Mutating a minibinder against an EthD domain-containing protein

The surface that the binder covers on this target, an EthD domain-containing protein from Sphingomonadaceae, runs along a helix with both nonpolar and acidic side chains and into a neighbouring hollow lined by helices and strands. The 70-residue binder lays its second and third helices against that helix and extends its C-terminal tail toward the hollow.

Target sequence: MTVTVITLLKRRQGMSPQDFRAYYEGNHRKIGEAVLSGYATRYVRRYLTPMDGIDEPFDFDVVMEIDFPDEPTRDACFAALGDPQTLAMIVEDEEKLFDRSRIRTFTVTESASVMAR

Starting binder sequence: SDEFLRSILEEILEEEGVEGMSQKTKDFLLEKMKEFVEKNLPNGNEATVERELRNKFAREVRLMSKPAHI

Predicted structure:
Amino acid sequence: MTVTVITLLKRRQGMSPQDFRAYYEGNHRKIGEAVLSGYATRYVRRYLTPMDGIDEPFDFDVVMEIDFPDEPTRDACFAALGDPQTLAMIVEDEEKLFDRSRIRTFTVTESASVMAR
Amino acid sequence: SDEFLRSILEEILEEEGVEGMSQKTKDFLLEKMKEFVEKNLPNGNEATVERELRNKFAREVRLMSKPAHI
């Protein structure tokens, strides 16, 4: 049984999509891995490209997923992220790559179709 | 002093419109304010250090008023 949290993320002003991906994967990801260790079972960054090739200002750049084994583990993880020293370290780095006014986080209820073939 | 720095932090919280910050987080910020003053006062004047303290910690309060999302 997997519990999923989805976060929608936008790069900060003045950052190209290429520099954003490089910073997230080269720097911020490592912070995420460290603070999620012992809690999360999966940590995924999905970089989005508009299928029509049109960049809209309201688009997000990443759909980020964190999976946990259960709700208590998810809740413990987010409580640990609220520790002031941990929080301060993370948000200092978030400022370097994200527009933090655009971050949206959701719990997920999943309904899946069984696909033939 | 601790009392002076606490009063500055409370002024910053009011100015930034931040409500409900935990005492644990306020204590953390107070310790960081003390460290800032200890580092900067020997090499600067009090008015300049206080202004820089207020600017730095207005930013820190804004950052820590919202959750981390990674």
């Amino acid at each position: 049984m997997t519990v999923t949290v989805i976060t929608l993320l936008k790069r900060r002003q003045g950052m190209s999509p290429q520099d954003f991906r490089a910073y997230y994967e080269g720097n911020h990801r490592k912070i995420g891995e460290a603070v999620l260790s012992g809690y999360a079972t999966r940590y995924v960054r999905r970089y989005l490209t508009p299928m029509d090739g049109i960049d809209e200002p309201f688009d997000f750049d990443v759909v980020m997923e964190i999976d946990f084994p259960d709700e208590p583990t998810r809740d413990a993880c987010f409580a640990a992220l609220g520790d002031p020293q941990t929080l301060a370290m993370i948000v200092e780095d978030e400022e370097k790559l994200f527009d933090r006014s655009r971050i949206r986080t959701f719990t997920v209820t999943e309904s899946a179709s069984v696909m033939a073939r | 002093s601790d009392e002076f720095l606490r009063s500055i932090l409370e002024e910053i919280l009011e100015e930034e419109g931040v409500e409900g910050m935990s005492q644990k987080t306020k204590d953390f910020l107070l310790e960081k304010m003390k460290e800032f003053v200890e580092k900067n006062l020997p090499n600067g004047n009090e008015a300049t250090v206080e202004r820089e303290l207020r600017n730095k910690f207005a930013r820190e309060v804004r950052l820590m008023s919202k959750p981390a999302h990674i």

Nothing here is measured: the structures are computed, and every effect on binding is a prediction, presumably a reasonable one. Mutations are always in the binder, and each design is built on and compared with the best design so far, initially the starting sequence.

1. Q: Binder Lys32, in the second helix, makes no lasting contact with the target. What does p.Lys32Tyr do? A: Predicted binding is essentially unchanged, and the mutation is not kept. The tyrosine finds no steady partner either. Contacts shift elsewhere, including a new salt bridge from binder Arg59 to target Glu95, without net benefit.

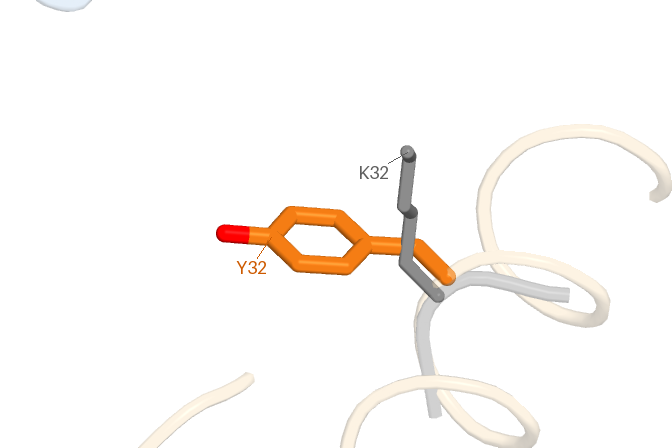
The p.Lys32Tyr site, with no target residue near enough to draw; close-ups show the old side chain in gray, the new in orange and target residues in blue. The close-ups each come from a single predicted structure, whose polar contacts are dashed; the text follows the consensus of the predictions, so the two can differ.

2. Q: Binder Phe28, in the second helix, rests on target Pro84, Gln85 and Ala88. What follows from p.Phe28Thr? A: Predicted binding is sharply reduced, and the binder can no longer be placed reliably. A short, polar threonine probably cannot cover the patch that the aromatic ring spans.

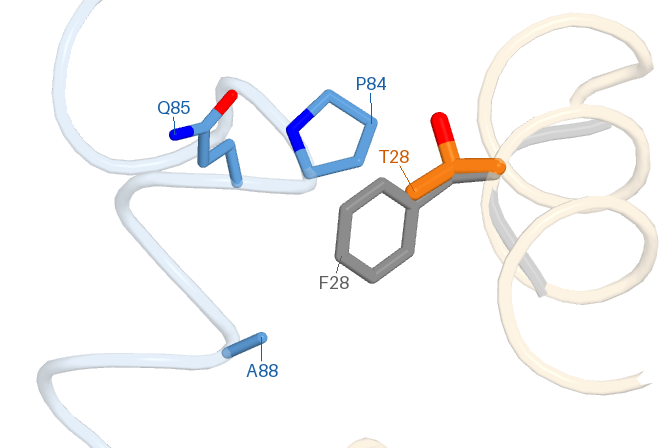
The p.Phe28Thr variant laid onto the earlier design's pose, beside target Pro84, Gln85 and Ala88.

3. Q: How does p.Phe28Gly, which removes the side chain from that same patch, fare? A: This is a far poorer predicted binder, again with an uncertain pose. Both replacements give up the ring's broad nonpolar surface, the likely common cause, and glycine may also loosen the helix.

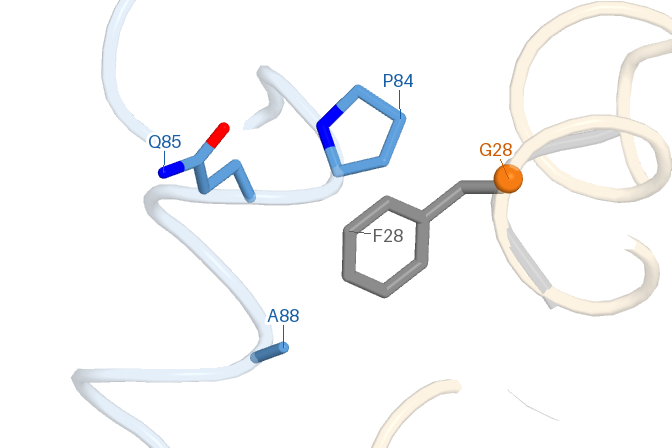
The p.Phe28Gly variant superimposed on the earlier pose, with target Pro84, Gln85 and Ala88.

4. Q: In the tail, binder His69 lies against target Ile103, hydrogen-bonds to Thr105 and makes a backbone hydrogen bond with Glu94. What does p.His69Asn do? A: Predicted binding is improved, and this becomes the best design so far. Asn69 gives up Thr105 but keeps the other contacts, adds packing and side-chain hydrogen bonding with Glu94, and gains a backbone bond to target His28. Binder Ile70 loses its backbone bond to Glu94. The compact amide seems to suit the nearby carboxylate better than the imidazole does.

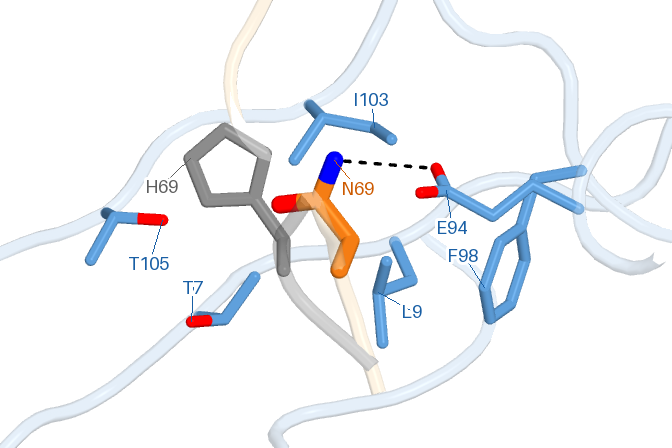
The p.His69Asn site among target Thr7, Leu9, Glu94, Phe98, Ile103 and Thr105.

5. Q: Binder Ala68, also in the tail, touches target Ile90. What is the effect of p.Ala68Thr? A: The design is predicted to bind much more weakly, and no dependable pose emerges. The space may fit little more than a methyl group, leaving a branched, polar side chain crowded.

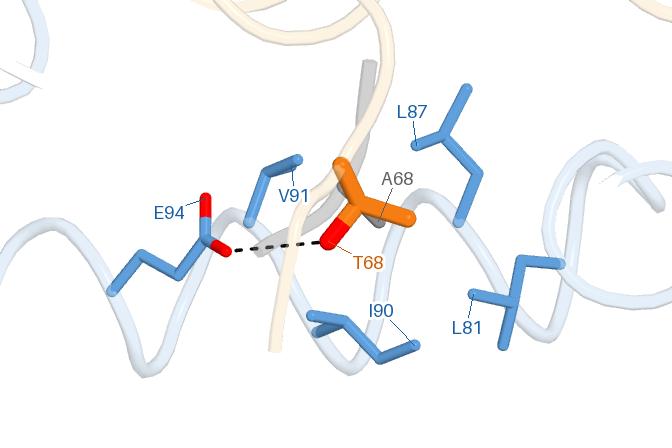
The p.Ala68Thr site with target Leu81, Leu87, Ile90, Val91 and Glu94.

6. Q: Binder Leu63, in the third helix, packs against target Val91 and Glu95, and its backbone bonds to Arg100. The terminal Ile70 contacts target Gly32, Val35, Leu36, Ile66 and Ile90, with backbone bonds to Tyr24 and Tyr43. How does p.Leu63Lys/p.Ile70Leu fare? A: Predicted binding is reduced. Lys63 keeps the leucine's partners, while Leu70 exchanges Gly32 and Ile66 for Tyr43 and Leu81 and adds a backbone bond to Glu94. Binder Arg59 and Glu60 both lose touch with target Glu92, and Asn69 loses its bond to target His28. A charge beside Val91 or a reshaped tail could be responsible, but the two cannot be separated.

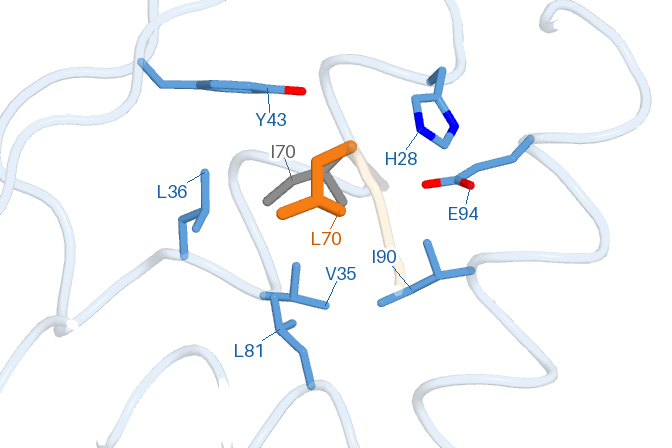
The p.Ile70Leu site with target His28, Val35, Leu36, Tyr43, Leu81, Ile90 and Glu94.

7. Q: Binder Thr25, in the second helix, just grazes target Pro84. What comes of p.Thr25Tyr? A: Predicted binding falls steeply, and the placement becomes unreliable. A light contact need not mean spare room: the large ring may collide with the target or with the binder's own helices.

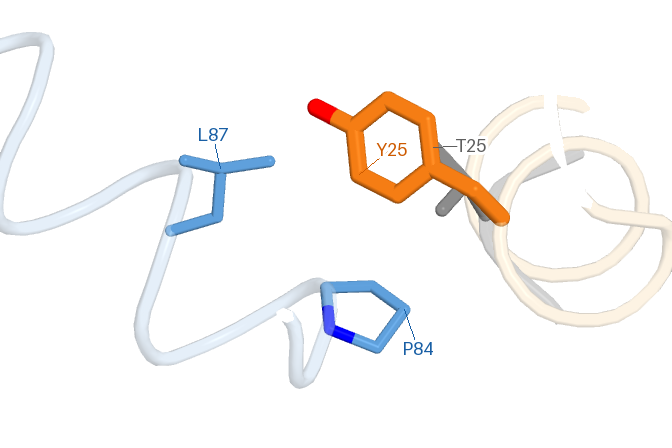
The p.Thr25Tyr site beside target Pro84 and Leu87.

8. Q: Binder Arg62, in the third helix, only brushes target Arg100. What does p.Arg62Trp do? A: It gives a poorer predicted binder. Trp62 finds no stable contact, and binder Arg59 and Glu60 both part from target Glu92. The bulky ring may shift the helix while adding nothing to the interface.

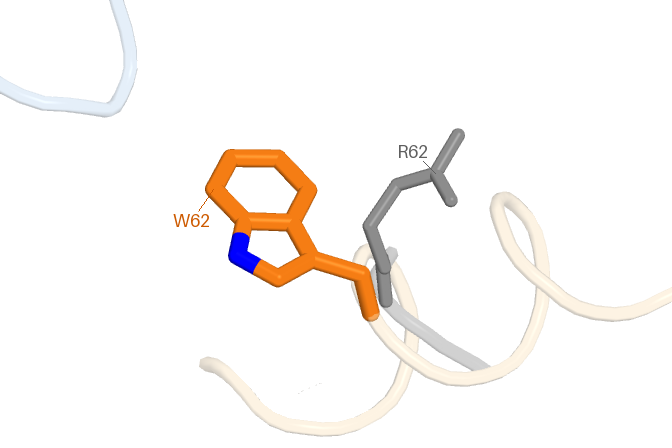
The p.Arg62Trp site, where no target residue is close enough to draw.

9. Q: Binder Ala68 still sits against target Ile90. How does p.Ala68Phe compare? A: Predicted binding is greatly reduced, with no trustworthy pose. Since a nonpolar ring fares as badly as threonine, size is a likelier obstacle here than polarity.

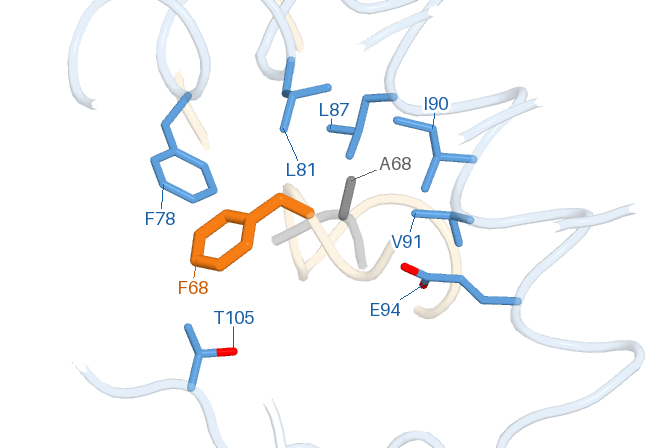
The p.Ala68Phe site amid target Phe78, Leu81, Leu87, Ile90, Val91, Glu94 and Thr105.

10. Q: Binder Met64, in the third helix, nestles against target Pro84, Leu87 and Ala88. What happens with p.Met64Tyr? A: The design is predicted to bind far more weakly, and its position on the target is unresolved. Flexible methionine can mould itself to this nonpolar patch, as a rigid ring with a hydroxyl probably cannot.

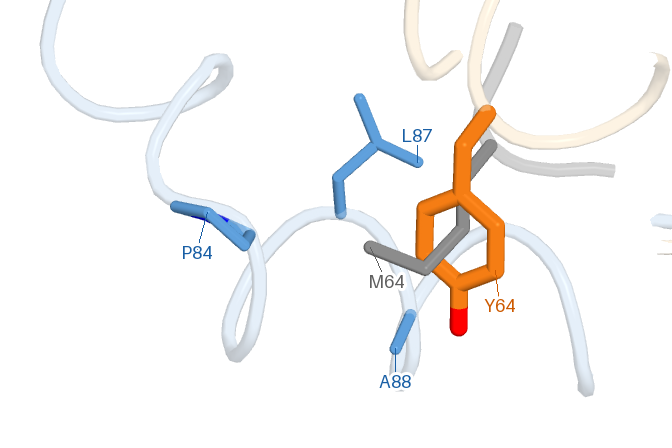
The p.Met64Tyr site facing target Pro84, Leu87 and Ala88.

11. Q: Binder Lys24, in the second helix, leans on target Pro84, while Ile70 occupies the hollow by target Gly32, Val35 and Leu36. What does p.Lys24Tyr/p.Ile70Tyr do? A: Predicted binding drops heavily, and the complex cannot be modelled with confidence. Tyrosine may overfill the hollow, although the mutation at position 24 could equally be to blame.

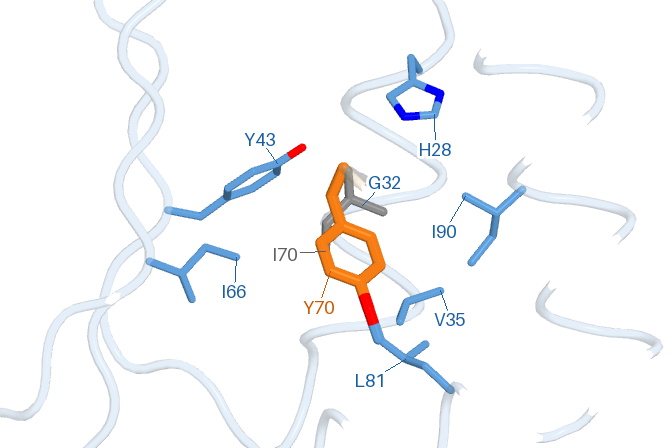
The p.Ile70Tyr site with target His28, Gly32, Val35, Tyr43, Ile66, Leu81 and Ile90.

12. Q: Binder Glu60, in the third helix, lies near the like-charged target Glu92, and Ile70 sits in the hollow as before. What results from p.Glu60Leu/p.Ile70Val? A: This design is predicted to bind more tightly, and both mutations are carried forward. Leu60 lightly touches target Ala88 and Glu92. Val70 keeps the backbone bonds to target Tyr24 and Tyr43 and packs against Gly32, Leu36, Tyr43 and Ile90. Relief of charge repulsion is a plausible reason, but the smaller valine may also fit better, and neither mutation is tried alone.

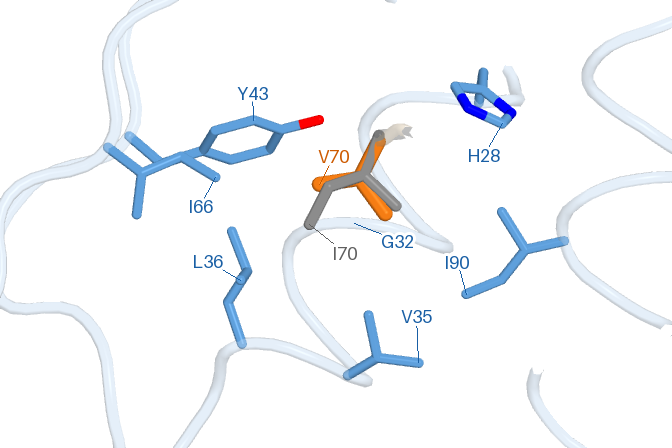
The p.Ile70Val site among target His28, Gly32, Val35, Leu36, Tyr43, Ile66 and Ile90.

13. Q: Binder Lys32 still has no steady partner on the target. What does p.Lys32Tyr do in the present background? A: Predicted binding is improved, making this the best design so far. Tyr32 now lies against target Glu92 and hydrogen-bonds to it. Binder Lys56 forms a salt bridge with Glu92, Arg59 switches from Glu92 to Glu95, and Thr25 settles onto Pro84. The same mutation made no difference in design 1, so its value seems to depend on the intervening changes, perhaps the removal of binder Glu60 from beside Glu92.

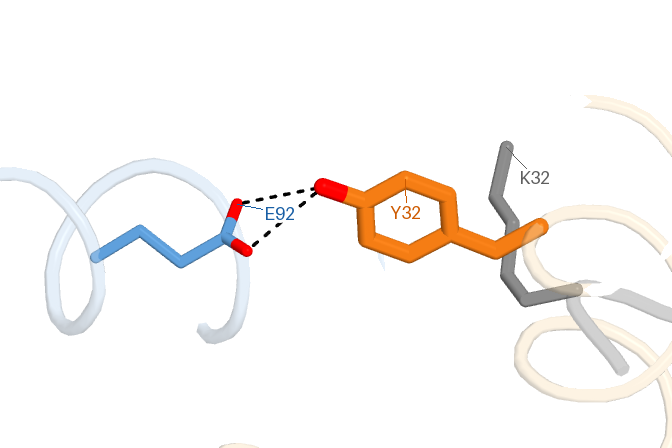
The p.Lys32Tyr site next to target Glu92.

14. Q: Binder Lys26, in the second helix, has no regular target contact, and Arg59, in the third, forms a salt bridge with target Glu95. How does p.Lys26Arg/p.Arg59Lys fare? A: Predicted binding is about the same, so the pair is not adopted. Arg26 stays out of the interface, and Lys59 keeps the salt bridge while packing against Glu95. Either positive side chain appears to serve.

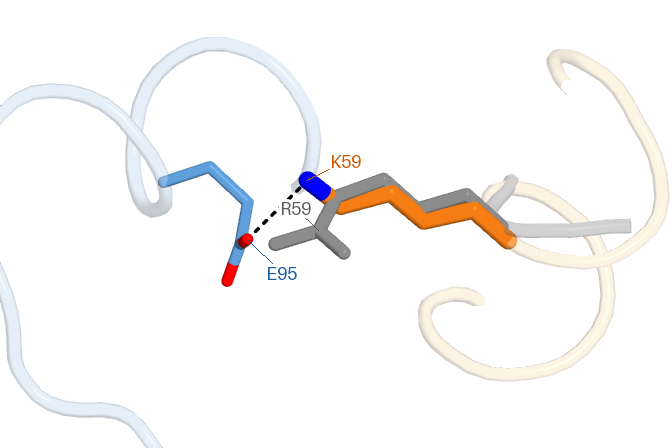
The p.Arg59Lys site opposite target Glu95.

15. Q: Binder Phe57, in the third helix, makes no sustained target contact, and Arg59 pairs with target Glu95. What does p.Phe57Leu/p.Arg59Lys do? A: The result is a poorer predicted binder. Leu57 stays clear of the target and Lys59 keeps its salt bridge, but binder Tyr32 and Lys56 lose their hold on target Glu92, which Leu63 now touches. Since Lys59 is tolerated in design 14, suspicion falls on the loss of Phe57, which may brace the binder's helices.

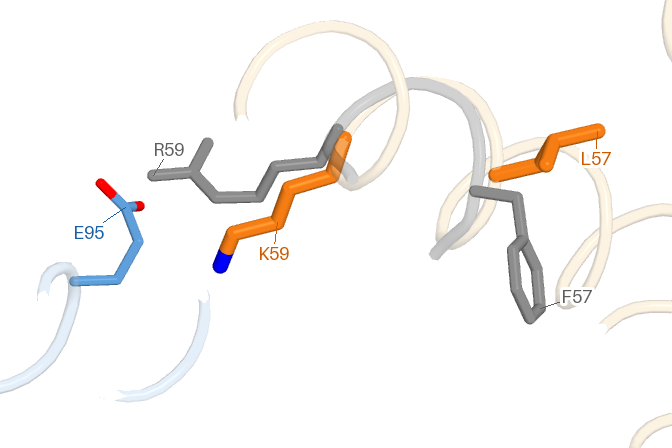
The p.Phe57Leu and p.Arg59Lys sites with target Glu95.

16. Q: What does p.Lys26Arg do alone, at a binder position with no steady target partner? A: It leaves predicted binding effectively unchanged and is not kept. Arg26 makes no lasting contact either, as expected for a conservative swap outside the interface.

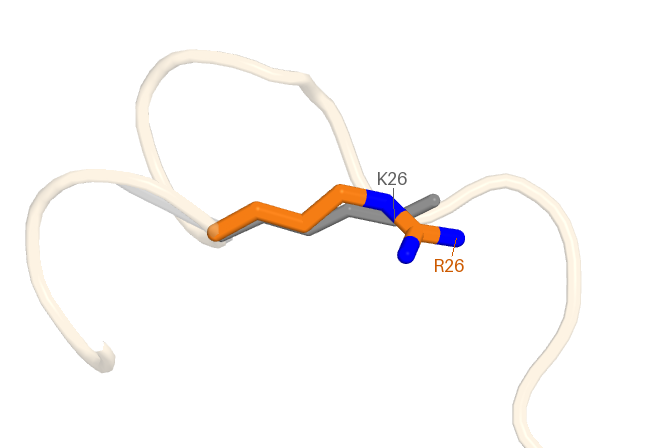
The p.Lys26Arg site, with no target residue near enough to show.

17. Q: Binder Lys24 now forms a salt bridge with target Asp83 as well as touching Pro84, and Leu60 packs against target Ala88 and Glu92. What follows from p.Lys24Leu/p.Leu60Phe? A: Predicted binding is severely reduced. Leu24 retains Pro84 but cannot pair with Asp83, and Phe60 keeps the leucine's partners. Binder Thr25 leaves Pro84, Tyr32 stops packing on Glu92, and Lys56 loses its salt bridge. The missing charge, crowding by the ring or both could explain this.

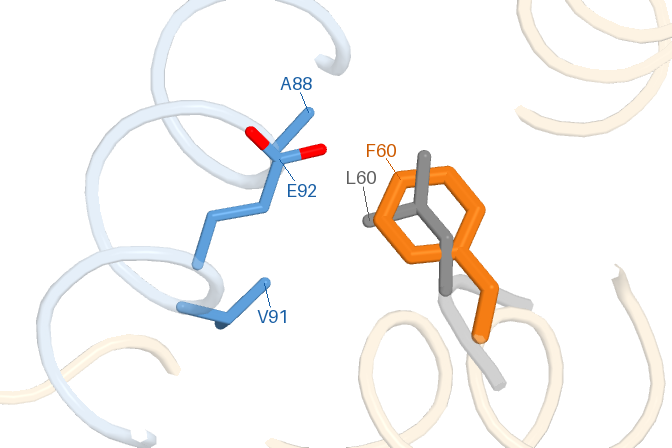
The p.Leu60Phe site with target Ala88, Val91 and Glu92.

18. Q: Binder Arg59 pairs with target Glu95, and Ala68 touches target Ile90. What is the effect of p.Arg59His/p.Ala68Asn? A: The design is predicted to bind much more weakly and has no reliable pose. Asn68 fits the pattern of larger residues faring badly there, but a short, mostly uncharged histidine could also forfeit the salt bridge, so the cause is not isolated.

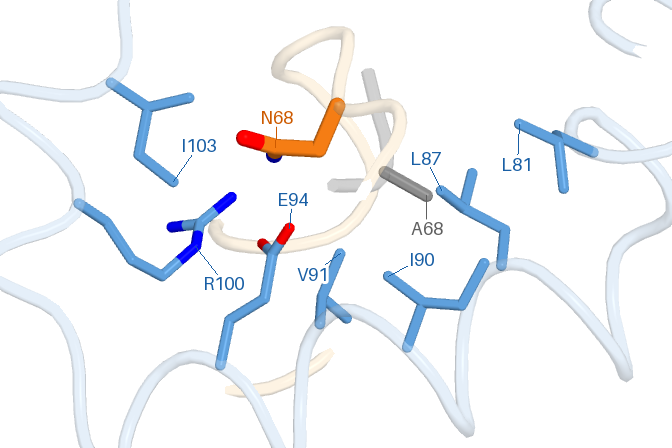
The p.Ala68Asn site with target Leu81, Leu87, Ile90, Val91, Glu94, Arg100 and Ile103.

The best design overall is design 13, carrying p.Lys32Tyr/p.Glu60Leu/p.His69Asn/p.Ile70Val. It is a far better predicted binder than the starting design, and its interface is modelled with confidence.

Final binder sequence: SDEFLRSILEEILEEEGVEGMSQKTKDFLLEYMKEFVEKNLPNGNEATVERELRNKFARLVRLMSKPANV

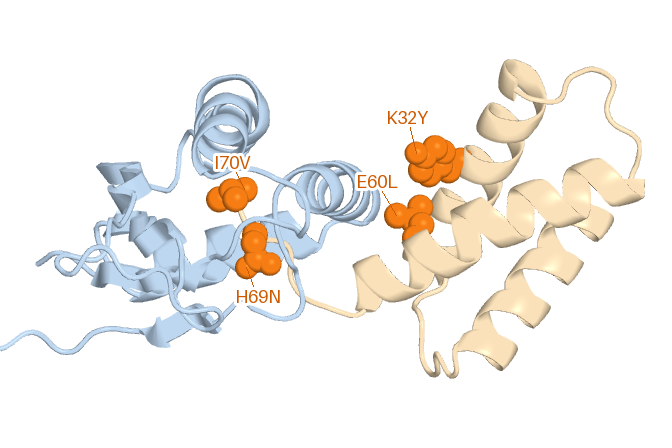
The whole final complex, with the target in pale blue, the binder in pale orange and side chains that differ from the start as orange spheres.

Against this target, the predictions favor close nonpolar packing on the patch around target Pro84, Leu87, Ala88 and Val91: an aromatic ring at binder position 28, flexible methionine at 64 and leucine at 63, with a small threonine alongside at 25. Around that patch, they favor partners for the target's acids: binder Lys24 for Asp83, Tyr32 and Lys56 for Glu92, and arginine or lysine at 59 for Glu95. Leucine at binder position 60 appears preferable to another acid, though it arrives together with Val70.

In the tail, the predictions favor alanine at 68 against target Ile90, asparagine at 69 to hydrogen-bond with target Glu94, and a compact branched residue at 70 whose backbone bonds to target Tyr24 and Tyr43. They argue against shrinking binder Phe28, enlarging Ala68, or putting bulky rings at 25, 62 or 64. Mutations made in pairs also suggest caution with rings at 24, 60 and 70, and with replacing Phe57, which may support the interface from within the binder.